Designing a minibinder for a HIT domain protein

An arginine on a target loop, near a pair of strand histidines, is the landmark of this site on a HIT domain-containing protein from Actinomycetes.

Target sequence: MWWTDEQWSELIDPARCGMCGDAHLEENEHSILVGSTEATYFRLVRNQAHAGYSVVILREHVTDLDRLDALQLNAFWHDVQRAGKAVGAAFTPRKIDYLVMGHRAPHLHCHVFPQHRDDDPLRNVDIAEGPVYLSASELDGSVAALRETWRDFA

Starting minibinder, 65 residues: MITPAEFDEEVRRIALEKTRRGESPLEVLEEIVEAARAAGEEELAEVAEDIYLSHASLDMYPPRR

Computed backbone of the complex, before any changes:
């Protein structure tokens, strides 16, 4: 059974939206800020079961890809592409899967989900896999590496 | 006397501290949900359960209280 009208209205309300509240923060319970542009925040996800797993989050509270105007659409996907280049350089995955989902988190975001040599190519993408959390020093190292490659592809 | 908004903030802080240490917050979040339900605090239990689900990685990002 889908969300009630009340539940859905809370999820899409910019005053209540979780990502509006914390996507700009240096860190939150889910991720660490790597960089930002006029259009997006780029964040490394704390669950590193797939090393380099990151997210690109639109700054503005827009809840569907098809509601972006041409300038926002181009800026969003340019930033996703830059994120893919940065993750590729820092983590050297075999492939990157890009996922835009929104039925539980409607604020527009794209998962940047790396696949590595040891990953199972027959498993569907599962962002819940693990979870695998890094130590503080490992996390700092991953963030620093990703910040460097993010800057390289400006 | 804790409000749902204050509880939401505290539970998220607990989860943040766990993940900063490289530890899963899932067990402590389950315990918080169970304790709130055992106390009859259904609204607080819902707050904690939403945060739990966001860490169980259902691509869920619960509304702020």
């Amino acid at each position: 059974m889908w969300w009630t009208d009340e539940q859905w209205s809370e999820l899409i309300d910019p005053a209540r939206c979780g990502m509006c509240g914390d996507a700009h923060l240096e860190e939150n319970e889910h991720s660490i800020l790597v960089g930002s542009t006029e259009a997006t925040y780029f964040r490394l996800v704390r669950n590193q079961a797939h090393a380099g797993y990151s997210v690109v989050i639109l700054r503005e509270h827009v809840t569907d890809l098809d509601r972006l105007d041409a300038l926002q659409l181009n800026a969003f996907w340019h930033d996703v592409q830059r994120a893919g280049k940065a993750v590729g350089a820092a983590f050297t995955p075999r492939k990157i899967d890009y996922l835009v989902m929104g039925h539980r988190a409607p604020h527009l975001h794209c998962h940047v989900f790396p696949q590595h040599r040891d990953d199972d190519p027959l498993r569907n993408v599962d962002i819940a896999e693990g979870p695998v959390y890094l130590s503080a020093s490992e996390l700092d190292g991953s963030v620093a590496a990703l910040r460097e490659t993010w800057r390289d592809f400006a | 006397m804790i409000t749902p908004a204050e509880f939401d903030e505290e539970v998220r802080r607990i989860a943040l501290e766990k993940t900063r240490r490289g530890e899963s917050p899932l067990e402590v979040l389950e315990e918080i949900v169970e304790a709130a339900r055992a106390a009859g605090e259904e609204e607080l239990a819902e707050v904690a359960e939403d945060i739990y689900l966001s860490h169980a990685s259902l691509d869920m990002y619960p509304p702020r209280r």

Every structure and outcome here reflects a computer prediction of the interface, with nothing measured in a laboratory. Each candidate is made from and compared with the parent sequence, the best design so far.

1. Q: Binder Leu58, in a loop, rests against target Arg104 and makes a backbone hydrogen bond to it. What does changing leucine 58 to glycine do? A: Computed binding goes up, and this becomes the parent sequence. Gly58 only grazes the target, but binder Ser57 gains a backbone hydrogen bond to Arg104, and binder Asp59 settles against target His111. Glycine's flexibility may let its neighbours fit better.

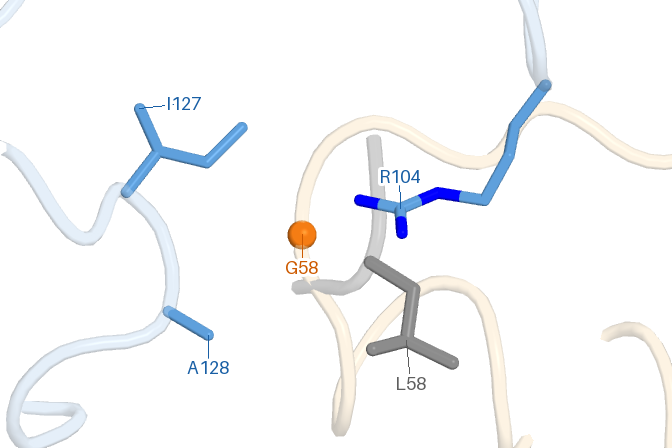
Leucine 58 to glycine, with the old side chain gray, the new residue orange, and target Arg104, Ile127 and Ala128 blue. Throughout, dashed lines are the polar contacts of just the one model drawn; some don't hold up in repeat predictions, and the text doesn't count them.

2. Q: Binder Arg12, in helix 1, lies against target Glu29 in a salt bridge. How does arginine 12 to glutamine fare? A: It scores far below the parent sequence. No reliable pose emerges, so the loss of the charge pair is only a likely explanation.

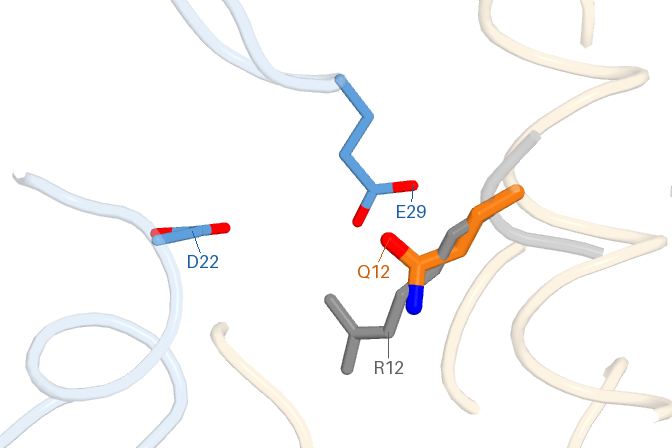
Arginine 12 to glutamine, near target Asp22 and Glu29.

3. Q: Binder Pro25 in helix 2 touches target Tyr133, and Ser57 in helix 3 has its backbone bond to target Arg104. What about proline 25 to leucine with serine 57 to threonine? A: This is a better predicted binder, and both substitutions carry forward. Leu25 still meets Tyr133, Thr57 leans on Arg104, and binder Arg64 gains hydrogen bonds to the backbone of target Ala15 and Cys17. These gains may outweigh contacts lost at binder Ser24 and Ser54, though neither substitution can be credited alone.

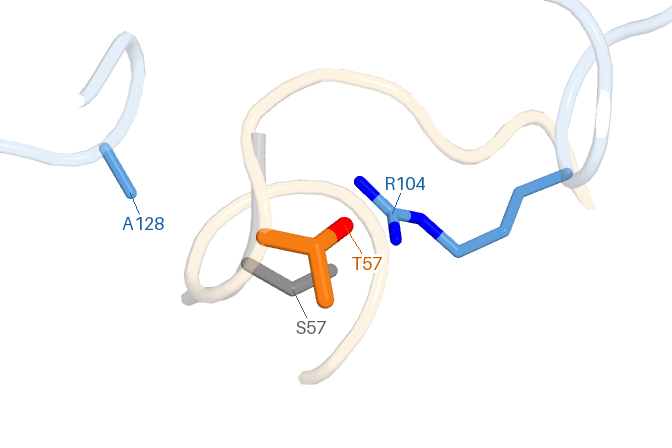
Serine 57 to threonine, beside target Arg104 and Ala128.

4. Q: Neither Lys18 in helix 1 nor the binder's terminal Arg65 touches the target steadily. What follows from lysine 18 to tyrosine plus arginine 65 to histidine? A: Computed binding drops sharply. Tyr18 makes no lasting contact, and His65 merely brushes target Arg16. Binder His55 and Arg64 lose hydrogen bonds to target Glu29 and Ala15 respectively, hinting at an indirect effect, but the contacts hardly explain so large a fall.

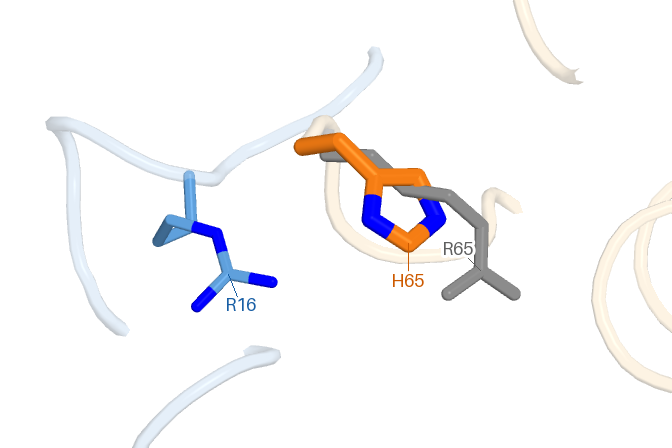
Arginine 65 to histidine, with target Arg16.

5. Q: In the binder's tail loop, Met60 touches target Arg104, while Arg64 hydrogen bonds to target Ala15, Arg16 and Cys17. How do methionine 60 to isoleucine and arginine 64 to methionine perform? A: Together they are predicted to be harmful. Ile60 still touches Arg104, and Met64 keeps the backbone bonds with Arg16, but those to Ala15 and Cys17 disappear. That loss may contribute, as may binder Thr57 and Asp59 losing contacts with Arg104.

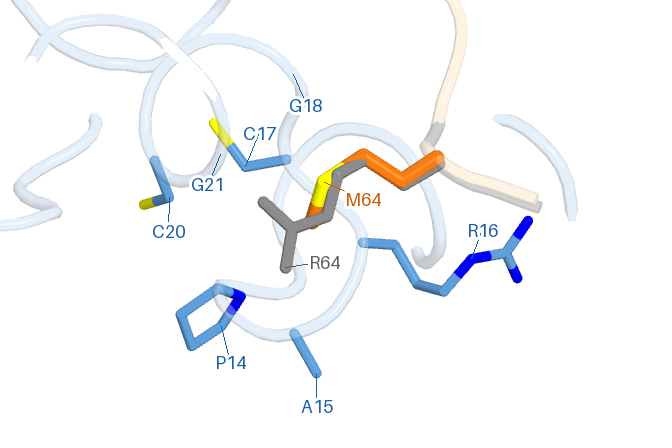
Arginine 64 to methionine, alongside target Ala15, Arg16, Cys17 and Gly21.

6. Q: Binder Ala15, in helix 1, scarcely reaches target Glu29. What is the effect of alanine 15 to tyrosine? A: The candidate is a much poorer predicted binder. Tyr15 hydrogen bonds to target Tyr133, but binder Thr19 loses contact with target Arg46. The bulky ring may disturb how the helix sits, costing more than the new bond returns.

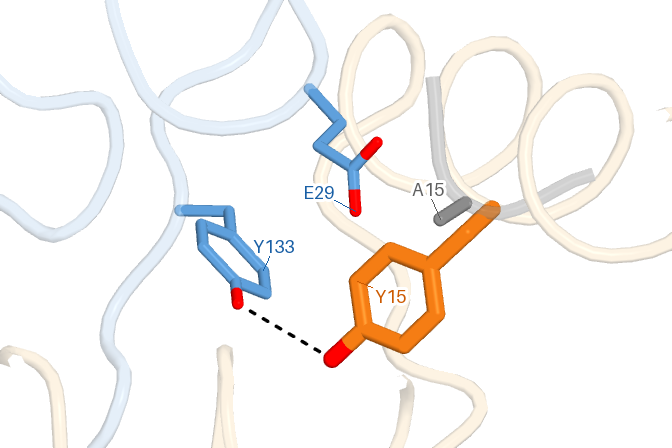
Alanine 15 to tyrosine, with target Glu29 and Tyr133.

7. Q: Binder Glu46 in helix 3 has no stable target contact, and Met60 lies against target Arg104. What comes of glutamate 46 to lysine with methionine 60 to tyrosine? A: The pair is predicted to be advantageous and joins the parent sequence. Tyr60 keeps the Arg104 contact, and binder Tyr61 gains a backbone-to-backbone hydrogen bond with that arginine. An aromatic ring plausibly suits arginine's flat, charged end, although Lys46, still without a steady contact, could contribute through overall charge.

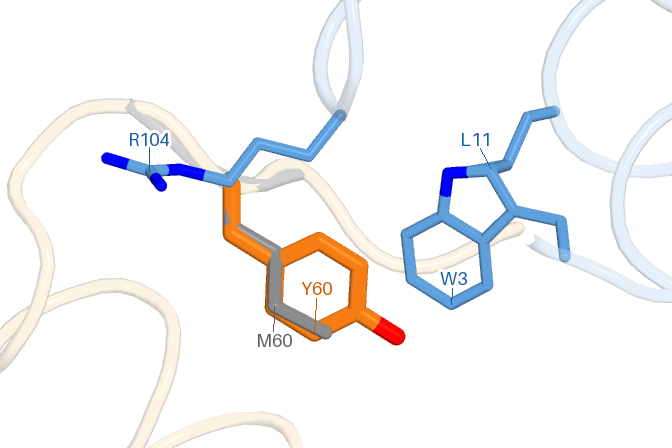
Methionine 60 to tyrosine, among target Trp3, Leu11 and Arg104.

8. Q: Binder Leu16 in helix 1 touches target Glu27 and Asn28, and Leu26 in helix 2 touches target Pro131. What happens with leucine 16 to tyrosine and leucine 26 to phenylalanine? A: Computed binding goes down steeply. Tyr16 hydrogen bonds to Glu27 and meets target Asn28 and Glu29, while Phe26 stays on Pro131. These contacts leave the result unexplained; one or both rings may be too large.

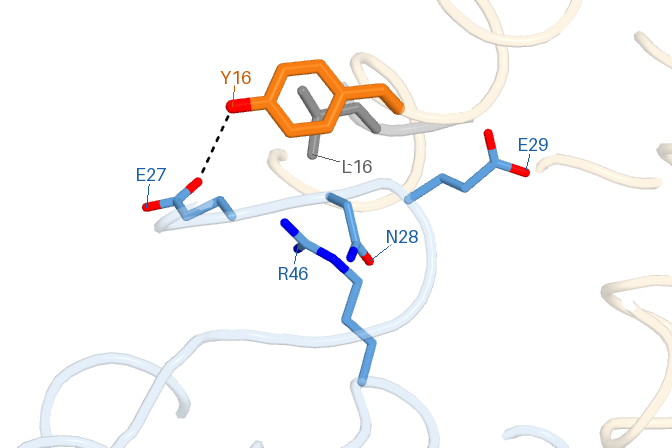
Leucine 16 to tyrosine, near target Glu27, Asn28, Glu29 and Arg46.

9. Q: Asp59, in the binder's tail loop, hydrogen bonds to target His109 and His111, touches Ile127 and makes a backbone bond to Arg104. How does aspartate 59 to alanine compare? A: It scores below the parent sequence. Ala59 loses these bonds and makes only glancing contacts, suggesting that the carboxylate is a useful partner for the histidines.

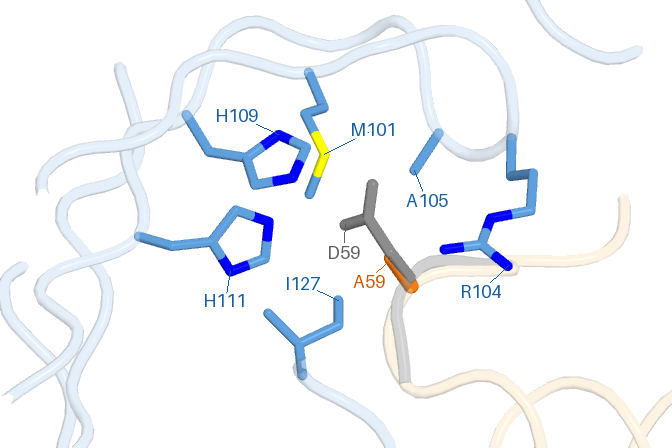
Aspartate 59 to alanine, with target Arg104, His109, His111 and Ile127.

10. Q: In the same loop, binder Tyr60 rests on target Arg104 and Pro62 skims target Arg16. What do tyrosine 60 to methionine and proline 62 to glycine do? A: They are predicted to be severely damaging. Met60 moves to target His30, Val45 and Val55, and binder Asp59 trades its histidine bonds for a salt bridge with Arg104. Removing both the aromatic ring and the rigid proline probably lets the loop rearrange.

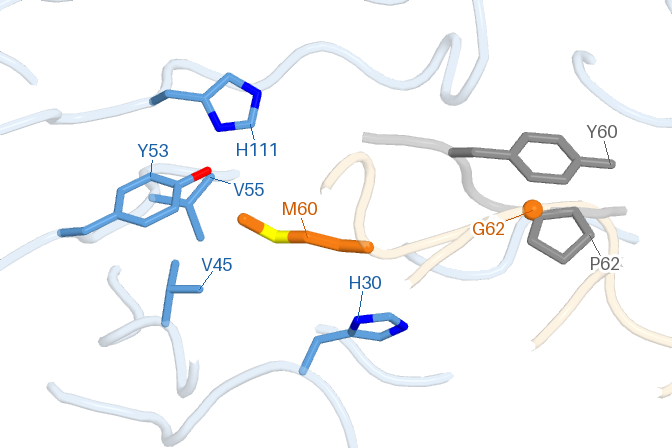
Tyrosine 60 to methionine and proline 62 to glycine, with the old binder overlaid on the new pose near target His30, Val45 and Val55.

11. Q: Binder Arg20, in helix 1, forms a salt bridge with target Glu27 and sits near the like-charged target Arg46. Where does arginine 20 to leucine lead? A: To a far poorer predicted binder. Leu20 hardly reaches the target, and binder Leu16 and Thr19 part from target Asn28 and Arg46 respectively. The salt bridge appears to be worth more than any relief from repulsion.

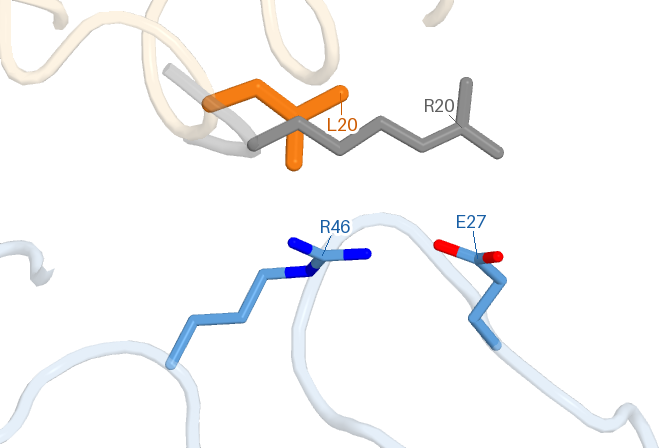
Arginine 20 to leucine, beside target Glu27 and Arg46.

12. Q: Binder Gly22, in the loop after helix 1, shares a backbone-to-backbone hydrogen bond with target Leu134. What about glycine 22 to glutamine? A: Computed binding falls a long way, and the binder cannot be placed with confidence. This turn may need glycine's unusual backbone angles, or may lack room for a side chain.

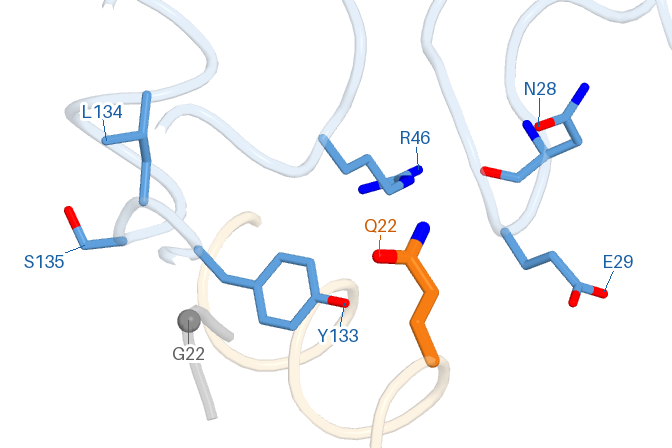
Glycine 22 to glutamine, overlaid on the earlier pose near target Tyr133, Leu134 and Ser135.

13. Q: Binder Leu25 now only brushes target Tyr133, while Tyr60 lies on target Arg104. What results from reverting both, leucine 25 to proline and tyrosine 60 to methionine? A: The candidate scores far below the parent sequence. Pro25 rests on Tyr133 and Met60 on Arg104, but binder Tyr61 loses its backbone bond with Arg104. Tyrosine at position 60 may support that bond, though this pair does not isolate it.

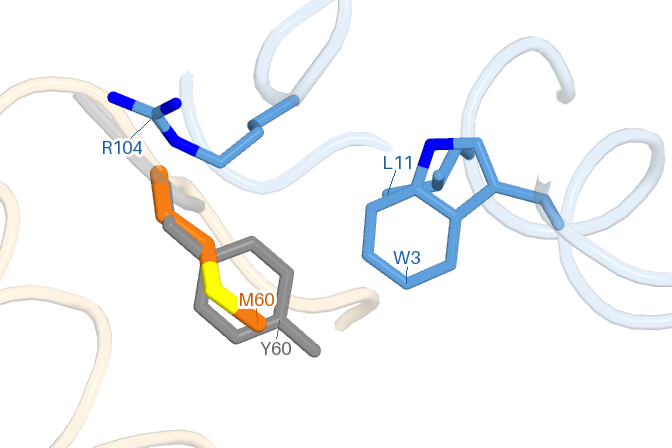
Tyrosine 60 to methionine, among target Trp3, Leu11 and Arg104.

14. Q: Binder Thr19 in helix 1 touches target Arg46 and Tyr133, and Leu25 grazes the latter. How does threonine 19 to valine fare with leucine 25 to proline? A: The pair is predicted to be tolerated, scoring about level, and the parent sequence stays. Val19 keeps threonine's contacts and Pro25 meets Tyr133, so shape may matter more than the hydroxyl at position 19. The result also points toward the loss of Tyr60 as the previous candidate's main problem.

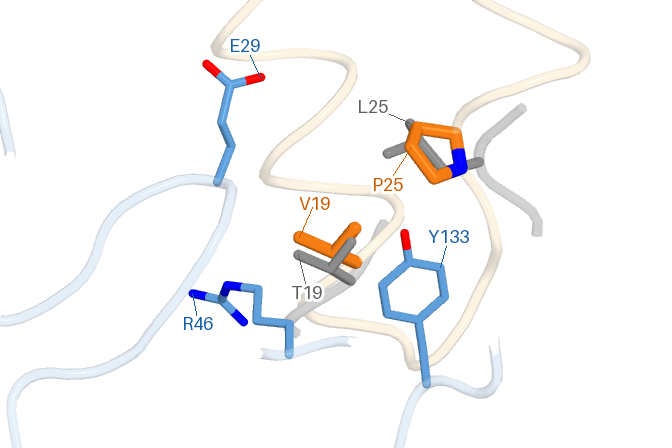
Threonine 19 to valine and leucine 25 to proline, with target Glu29, Arg46 and Tyr133.

15. Q: Binder Arg12 and Arg20 link helix 1 to target Glu29 and Glu27. What is the effect of arginine 12 to lysine with arginine 20 to tyrosine? A: It is predicted to be very harmful. Lys12 keeps its salt bridge, but Tyr20 finds no steady partner and the pose shifts. As with leucine at position 20, losing the Glu27 pairing is a likely cause, though lysine may share the blame.

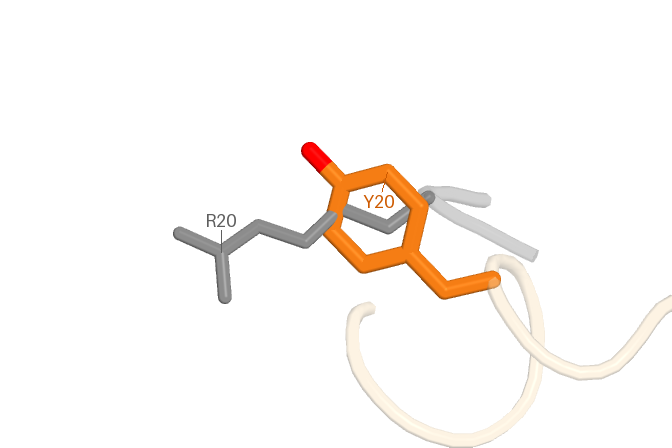
Arginine 20 to tyrosine, with the old binder overlaid on the new pose and no target residue near enough to draw.

16. Q: Binder His55 in helix 3 hydrogen bonds to target Glu29 and touches His30, while binder Asp59 engages target His109 and His111. What follows from histidine 55 to threonine and aspartate 59 to tyrosine? A: Computed binding goes down greatly. Thr55 makes only faint contact, and Tyr59 lies against target Met101, Arg104 and Ile127 without bonding to the histidines. The new contacts apparently cannot replace the polar ones lost at both positions.

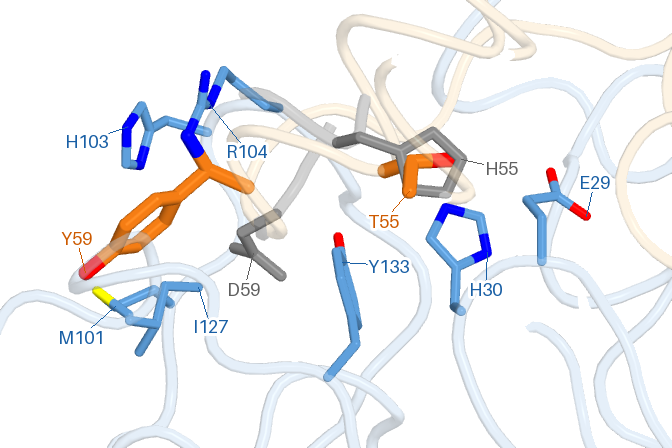
Aspartate 59 to tyrosine and histidine 55 to threonine, near target Glu29, His30, Met101, Arg104 and Ile127.

The best design is candidate 7, a far better predicted binder than the start, with a confidently modelled interface. It carries proline 25 to leucine, glutamate 46 to lysine, serine 57 to threonine, leucine 58 to glycine and methionine 60 to tyrosine.

Final sequence: MITPAEFDEEVRRIALEKTRRGESLLEVLEEIVEAARAAGEEELAKVAEDIYLSHATGDYYPPRR

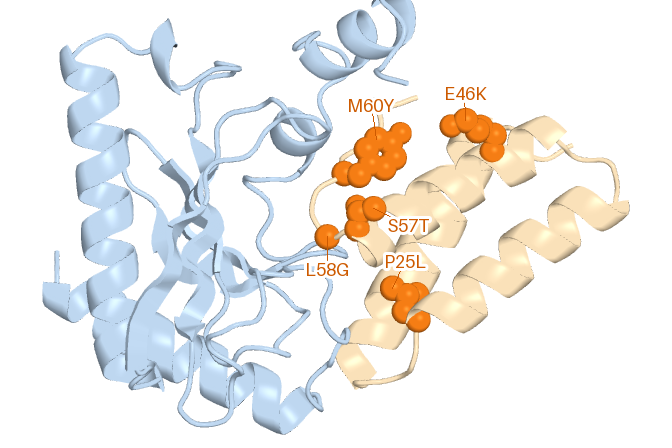
The final complex, with the target pale blue, the binder pale orange and side chains that differ from the start as orange spheres.

Against this target, the predictions favor arginines at binder positions 12 and 20, facing target Glu29 and Glu27. Nearby they favor a small Ala15, threonine or possibly valine at 19, leucines at 16 and 26, and Gly22 against the backbone of target Leu134.

In the tail loop they favor flexible Gly58, Asp59 for target His109 and His111, and probably aromatic Tyr60 against target Arg104, which binder Thr57 and Tyr61 also engage. Binder Pro63 and Arg64 lie along target Arg16, while His55 in helix 3 meets target Glu29 and His30. The predictions argue against removing the salt bridges, adding bulky rings to helix 1, or giving up the hydrogen bonds to the histidine pair.